The target is a type II toxin-antitoxin system RelE/ParE family toxin from bacteria.

Target sequence: MIKSFRDQETQKVFSRQRSRKLPPDIQQVAYRKLRMLSNAQTLADLRIPPANRLEKLAGDRAGQYSIRINDQWRICFEWHDGGAYKVEIVDYH

Starting antibody Fv, numbered sequentially along each chain: VH: QVQLVQSGAEVKKPGASVKVSCKASGYTEEEYDIHWVRQAPGQGLEWMGETLFLYDDNTYNEKFKGKATMTRDTSTSTAYMELSSLRSEDTAVYYCTIMGFFDPHSSYWGQGTLVTVSS VL: DIVMTQTPLSLSVTPGQPASISCRSSQSLHLSGTNDSIEWYLQKPGQSPKLLIYKVSNRASGVPDRFSGSGSGTGFTLKISRVEAEDVGVYYCFQSRGPPATFGGGTKLEIK

This is the structural model for those sequences.
Amino acid sequence: MIKSFRDQETQKVFSRQRSRKLPPDIQQVAYRKLRMLSNAQTLADLRIPPANRLEKLAGDRAGQYSIRINDQWRICFEWHDGGAYKVEIVDYH
Amino acid sequence: QVQLVQSGAEVKKPGASVKVSCKASGYTEEEYDIHWVRQAPGQGLEWMGETLFLYDDNTYNEKFKGKATMTRDTSTSTAYMELSSLRSEDTAVYYCTIMGFFDPHSSYWGQGTLVTVSS
Amino acid sequence: DIVMTQTPLSLSVTPGQPASISCRSSQSLHLSGTNDSIEWYLQKPGQSPKLLIYKVSNRASGVPDRFSGSGSGTGFTLKISRVEAEDVGVYYCFQSRGPPATFGGGTKLEIK
Repeated sequence: MIKSFRDQETQKVFSRQRSRKLPPDIQQVAYRKLRMLSNAQTLADLRIPPANRLEKLAGDRAGQYSIRINDQWRICFEWHDGGAYKVEIVDYH
Repeated sequence: QVQLVQSGAEVKKPGASVKVSCKASGYTEEEYDIHWVRQAPGQGLEWMGETLFLYDDNTYNEKFKGKATMTRDTSTSTAYMELSSLRSEDTAVYYCTIMGFFDPHSSYWGQGTLVTVSS
Repeated sequence: DIVMTQTPLSLSVTPGQPASISCRSSQSLHLSGTNDSIEWYLQKPGQSPKLLIYKVSNRASGVPDRFSGSGSGTGFTLKISRVEAEDVGVYYCFQSRGPPATFGGGTKLEIK
């Protein structure tokens, strides 16, 4: 279950509201990934499909995980107690 | 001017396969979420699965895993659903649809493809 | 799977009278406080389904204002303030919260 969002644009996409700030071509894919995140019971659930490429992040984002939207964009989040926190769509050049 | 045009009706014997096509034209979004829905004679609508067309990411209703295979061809903007090992219970109209996502931009349905399975 | 239960199974309505169709989900469709992923479709005789209502209460393009949707959580209602002959068909609610997405069983609306 998603417990909190880091930014308004990610929350808009999860609410099926178009974001003017995010690329239009990623928003439907991002929504599908956010739905997977919301329905996940354990972190391991997010390994399916493999294209998610679930990753534990390091450095500036230590304590976070990501799943991929595409080669550039990701959803980053903190995971604890069966929930996702500070969920954010991130440009990962 | 968005249109989803499906292949024509099919009559098949039990044990055969069928491949239903769904060609999208006029759609301007870069990504399509194409759904497949069936309707057996006199019955309601049943969701079979969906394809993120550009990403080729499929989600199946577990009821239809092993029965249905969804594929697509980006060069022709065509989605496909193949049904294998056909049985009489598979007789239905099969619809493809792009279901509206943001602010009802896009809820477009194909005309349906009747697949009849008879001995 | 989220089961969508529609009531009634059929309606026979005199033109000009109101109609109300209920849909109940086996699980809450509420996600993070803001998004109930429910839609209403009408399938007229011999036609493909057509979207009427999305996100509980928003009318799709070209849908008359006599159609309205309401509800939250597990209970949702489609209302037609004054039924017209063109409204005949089968109405379906649809949820897309979880895989699988599921339709309600349908409600047939007829003119008396």

Every structure and every effect on binding described here comes from prediction rather than from a laboratory test.

We begin with light-chain L31Q, S37I and S96N, which together are predicted to benefit binding. Gln31 keeps leucine's contact with target Phe14 but leaves Arg35. Ile37 trades a hydrogen bond to target Tyr31 for packing against Arg16, and Asn96 bonds to target Arg35 through its side chain, where serine used its backbone. We cannot divide the credit, so all three enter the reference, our best design so far.

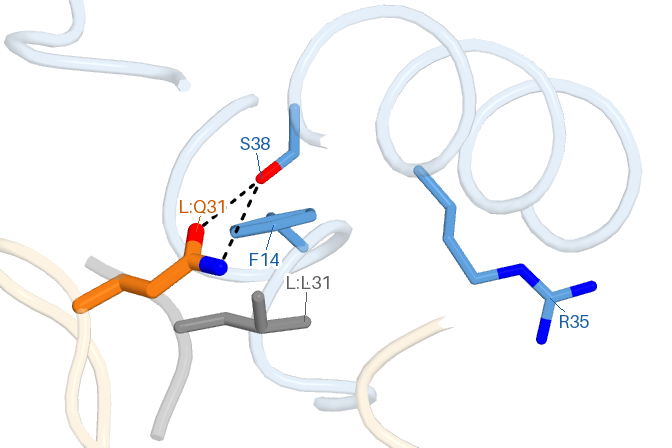
Light-chain L31Q beside target Phe14, Arg35 and Ser38, with the old side chain gray, the new one orange and target residues blue. Here and below, any dashes link polar atoms that lie close in one sampled model; only those that persist from model to model count as bonds in the text.

Heavy-chain G100K and F102L, with light-chain N96V, give a variant that the prediction places below the reference. In the reference, the Gly100 backbone bonds to target Arg16, Phe102 lies across target residues 16 to 18, Gln27 and Gln28, and Asn96 bonds to target Arg35. The variant cannot be positioned reliably, so we can only suspect that lysine sits poorly near arginine, or that the aromatic ring or amide is missed.

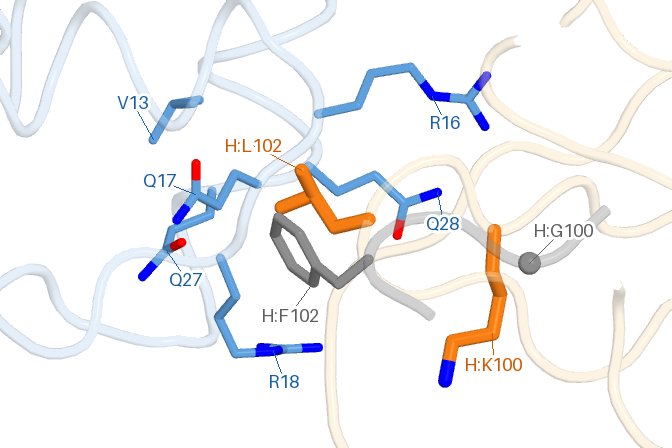
Heavy-chain F102L and G100K near target Arg16, Gln17, Arg18, Gln27 and Gln28.

Light-chain K55R decreases the predicted affinity. Lysine only brushes target Ser15, Arg16 and Gln17, whereas arginine settles against Gln17. New backbone hydrogen bonds appear elsewhere, but heavy-chain Phe101 loses its packing on target Arg16, which may outweigh them. We keep lysine.

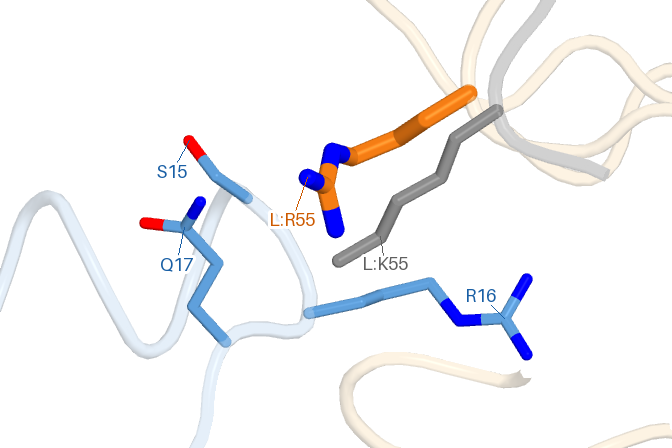
Light-chain K55R beside target Ser15, Arg16 and Gln17.

Heavy-chain E50F is expected to weaken the complex greatly. Glu50 forms salt bridges with target Arg32 and Arg35, neighbours on one face of a helix. Phenylalanine cannot balance their charge, which probably explains why no dependable binding arrangement emerges. Glutamate stays.

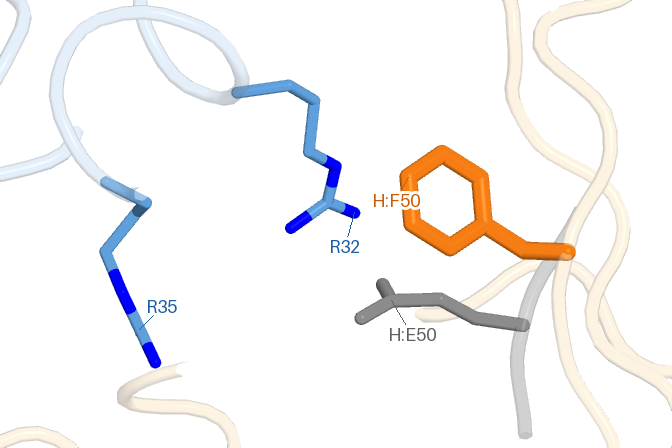
Heavy-chain E50F with target Arg32 and Arg35.

The light-chain P99V variant is predicted to associate more readily than the reference. Proline grazes target Arg35 and Asn39, while valine packs against Arg35, and light-chain Arg97 gains contact with target Phe14. Arginine has a nonpolar stem as well as a charged tip, so a small hydrophobic neighbour plausibly suits it. Val99 is carried forward.

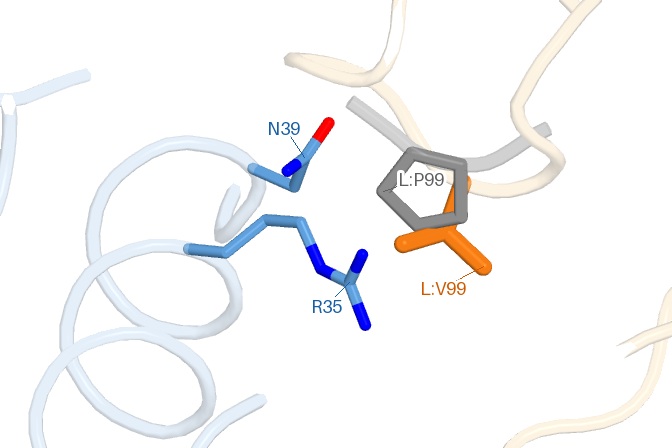
Light-chain P99V beside target Arg35 and Asn39.

With heavy-chain E30T and D57L, the binder should grip the target more tightly, according to the model. Glu30 sat near target Asp25, like charge against like, and threonine withdraws from that encounter. Leu57 gives up a salt bridge to target Arg32, but bonds to it through the backbone and packs against both Arg32 and Met36. Relieved repulsion, added hydrophobic contact or both may be responsible, and we keep the pair.

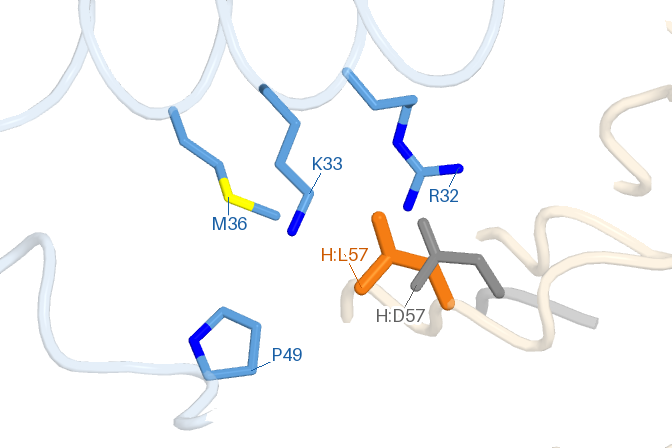
Heavy-chain D57L among target Arg32, Lys33, Met36 and Pro49.

Applied to this reference, heavy-chain N58T and light-chain A101L are predicted to be beneficial. Position 58 makes only glancing contact with target Arg32 before and after, and Leu101 just reaches target Arg35. Some packing on target Arg16 is even lost. The contacts do not explain the gain, but both substitutions are retained.

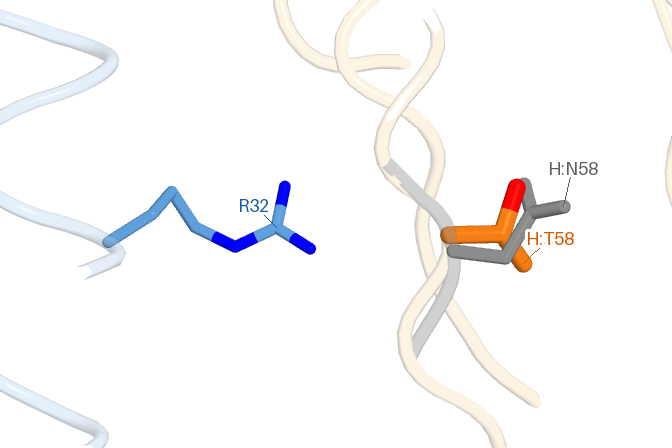
Heavy-chain N58T near target Arg32.

The prediction puts light-chain K55E with L101I far below the reference. The antibody adopts a different pose: position 55 exchanges a hydrogen bond to the target's Ser15 backbone for a salt bridge with Arg18, and position 101 moves from target Arg35 to Arg16. An attractive new charge pair apparently cannot make up for the original arrangement, and we drop both.

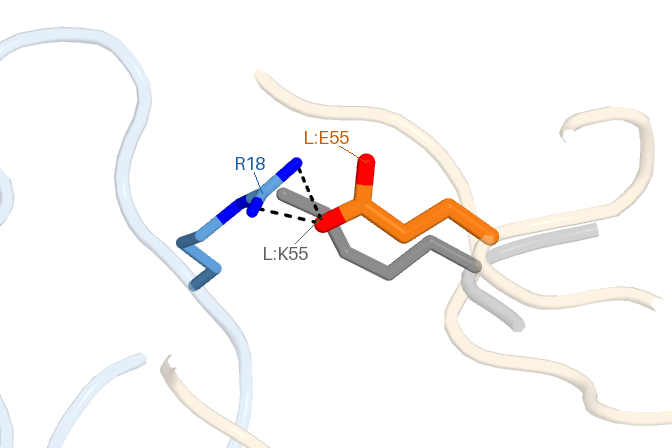
Light-chain K55E near target Arg18, with the old binder laid onto the new pose.

Heavy-chain D33R with light-chain G33L sharply lowers the computed affinity, and leaves the pose uncertain. Asp33 formed a salt bridge with target Arg32, while Gly33 lay lightly against target Gln11. Putting a positive charge opposite arginine is the likelier problem, though leucine may contribute. The reference stands.

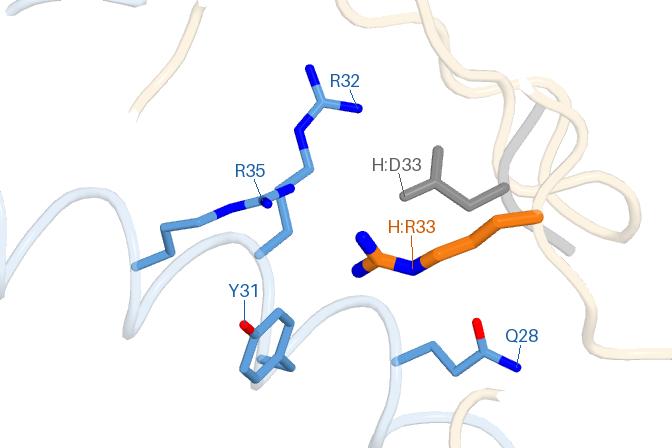
Heavy-chain D33R near target Gln28, Tyr31, Arg32 and Arg35.

Heavy-chain D103E is expected to leave the complex essentially unchanged. Aspartate only skims target Arg16, and glutamate makes no lasting contact. The position seems peripheral, and we stay with aspartate.

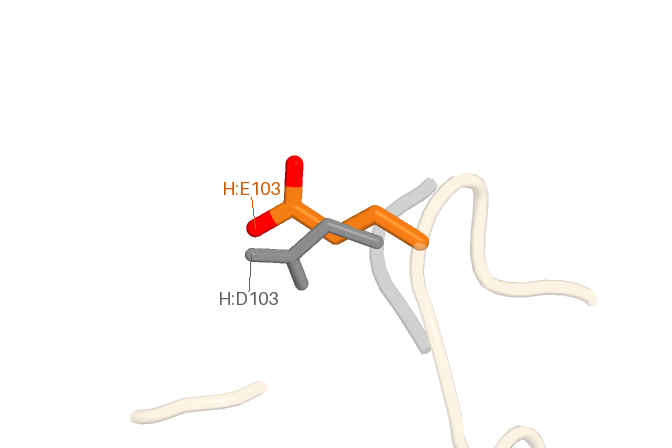
Heavy-chain D103E, with no target residue close enough to be drawn.

A variant combining heavy-chain Y55W with light-chain S32T and G33K is predicted to associate far less readily. Thr32 extends serine's contact with target Lys3 across residues 2 to 5, and the Lys33 backbone bonds to target Gln11. But Trp55, though still on target Val29, loses tyrosine's packing and hydrogen bond at Ile69. Nearby, heavy-chain Leu57 loses its packing on target Arg32 and Met36, and Thr59 its bond to Arg32. These losses probably dominate, and nothing is kept.

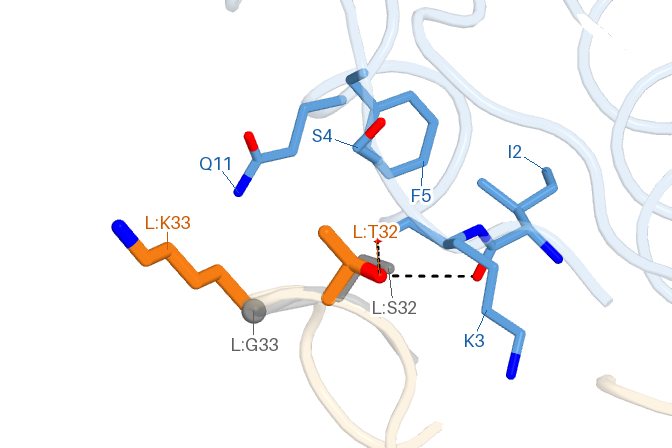
Light-chain S32T and G33K beside target Ile2, Lys3, Ser4, Phe5 and Gln11.

Once heavy-chain Y55I and T59Y are made, the modelled grip is much looser. Ile55 hardly reaches target Val29 and loses Ile69. Tyr59 replaces a hydrogen bond to target Arg32 with packing on Arg32 and Met36, while heavy-chain Leu57 loses its hold on Arg32. Both replacements of Tyr55 thus forfeit the Ile69 contact, which suggests its hydroxyl-bearing ring matters, although neither is tested alone. The reference remains.

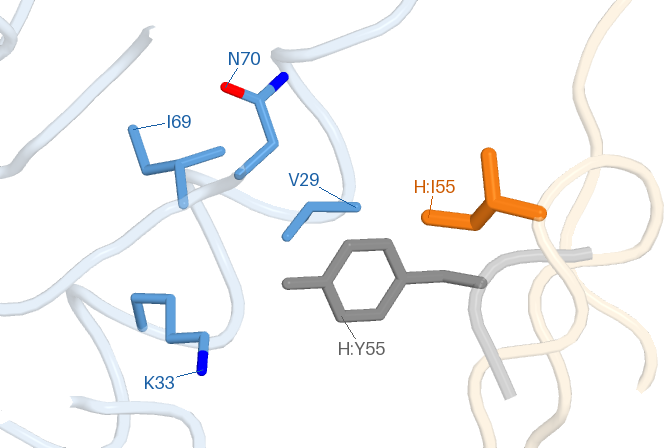
Heavy-chain Y55I among target Val29, Lys33, Ile69 and Asn70.

Light-chain S32G is predicted to be neutral for binding. Serine's hydrogen bond to the target's Lys3 backbone gives way to bonds from the glycine backbone to target Ile2 and Gln11. One set seems to stand in for the other, and we keep serine.

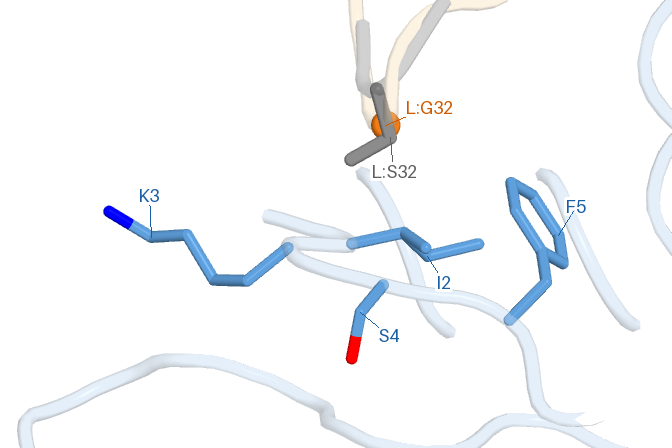
Light-chain S32G near target Ile2, Lys3, Ser4 and Phe5.

Heavy-chain E31M and L57W, with light-chain I37L, land far below the reference in predicted binding. Met31 still packs on target Gln28, but its backbone bond moves to Arg32. Trp57 keeps target Met36 and swaps Arg32 for Ile48, while Leu37 slides from target Arg16 to Ser15. The pose shifts, breaking the salt bridge from heavy-chain Glu50 to target Arg32. Tryptophan's bulk is one possible cause, and all three are discarded.

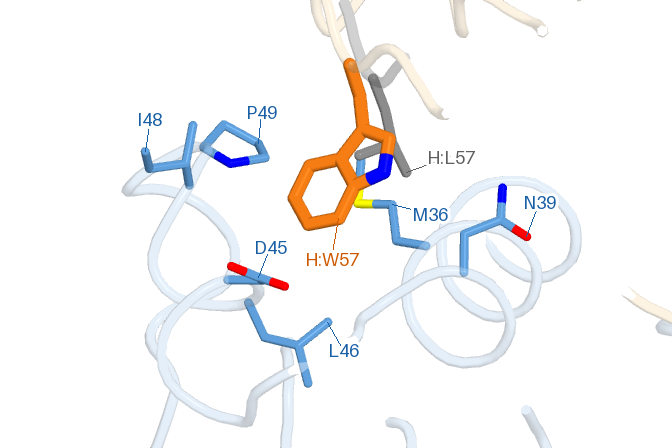
Heavy-chain L57W near target Met36, Asn39, Ile48 and Pro49, with the old binder laid onto the new pose.

Light-chain I37F, R97L and G98Y increase the predicted affinity. Phe37 leaves target Arg16 to pack against Phe14 and Tyr31, an aromatic among aromatics. Leu97 gives up arginine's contacts with target Phe14 but keeps the backbone bond to Asn39, and Tyr98, like glycine, makes only light contact near Asn39. Aromatic packing and one less positive charge facing a basic surface may offset the contacts that light-chain Asn96 and Val99 lose with target Arg35. All three join the reference.

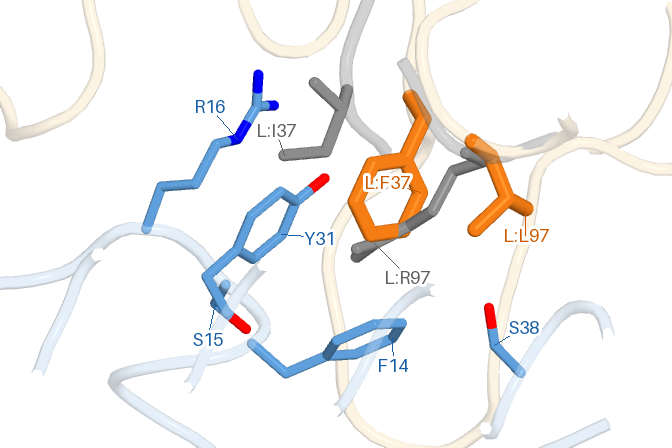
Light-chain R97L and I37F near target Phe14, Ser15, Arg16, Tyr31 and Ser38.

We expect heavy-chain Y32H to leave the complex about as stable as before. Either ring only brushes target Gln28, and small gains and losses elsewhere appear to cancel. Tyrosine stays.

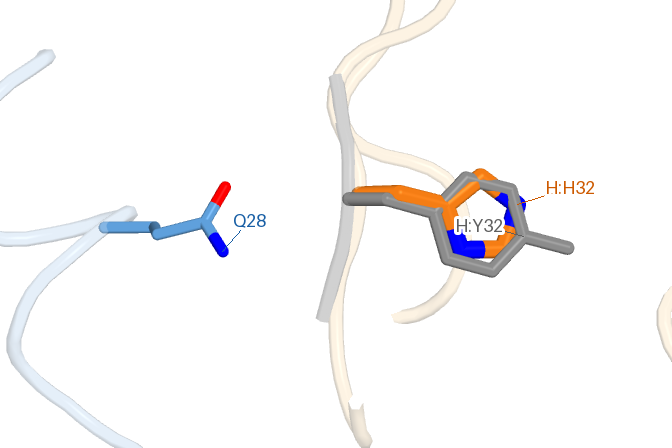
Heavy-chain Y32H beside target Gln28.

The variant with heavy-chain D33V and light-chain S32D is predicted to associate less readily. Asp32 makes closer contact than serine with target Lys3, Ser4 and Phe5, and its backbone bonds to Gln11. Val33, however, loses the salt bridge to target Arg32, and heavy-chain Glu50 lets go of that arginine too. As with D33R, losing the acid is the likely cost, though again a second substitution accompanies it. Neither is adopted.

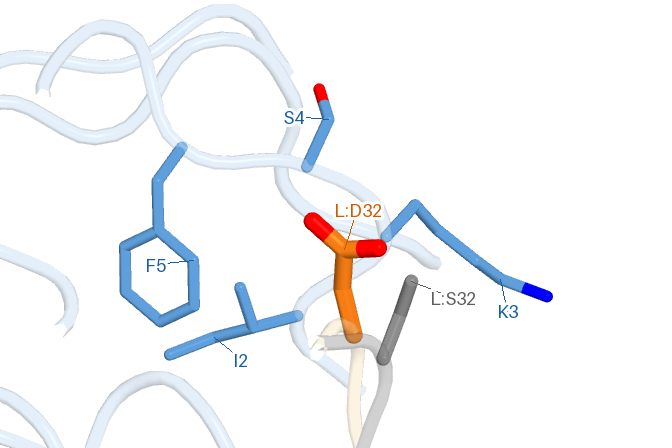
Light-chain S32D beside target Ile2, Lys3, Ser4 and Phe5.

The best design overall therefore carries heavy-chain E30T, D57L and N58T, and light-chain L31Q, S37F, S96N, R97L, G98Y, P99V and A101L. It is predicted to bind far better than the start, with a confidently modelled interface.

Final sequence: VH: QVQLVQSGAEVKKPGASVKVSCKASGYTETEYDIHWVRQAPGQGLEWMGETLFLYDLTTYNEKFKGKATMTRDTSTSTAYMELSSLRSEDTAVYYCTIMGFFDPHSSYWGQGTLVTVSS VL: DIVMTQTPLSLSVTPGQPASISCRSSQSLHQSGTNDFIEWYLQKPGQSPKLLIYKVSNRASGVPDRFSGSGSGTGFTLKISRVEAEDVGVYYCFQNLYVPLTFGGGTKLEIK

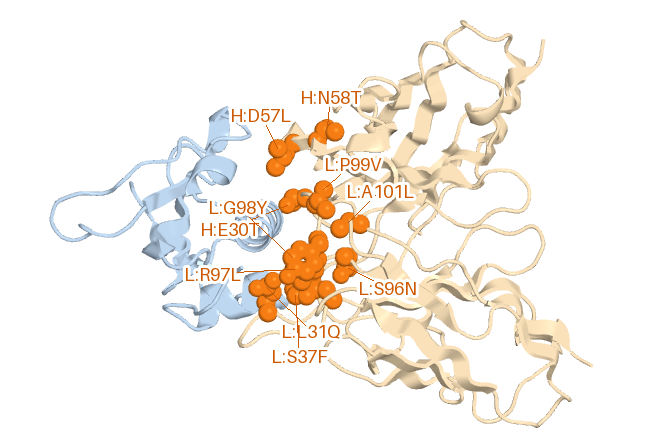
The whole final complex, with the target pale blue, the binder pale orange and side chains that differ from the start as orange spheres.

So what does this target want? The predictions favor acids facing its arginines: heavy-chain Asp33 and Glu50 at target Arg32, Glu50 also at Arg35, and light-chain Glu39 at Arg16. Glu50 has the clearest support, since replacing it alone is so costly.

Around those charges, they favor fitted hydrophobic and aromatic side chains. Heavy-chain Leu52 and Leu57 cover target Val29, Arg32 and Met36, Tyr55 reaches target Ile69, and Phe101 and Phe102 span the surface from target Arg16 to Tyr31. Light-chain Phe37 meets target Phe14 and Tyr31. The light chain also does better with valine than proline at 99, and with lysine than arginine at 55. Heavy-chain positions 32 and 103 and light-chain position 32 tolerate modest changes.

The predictions argue against removing the heavy-chain acids at 33 and 50 and, more tentatively, against an acid near target Asp25, replacing heavy-chain Tyr55, or enlarging heavy-chain Leu57. Above all, they disfavor gaining contacts at the edge while loosening the hold on target Arg32.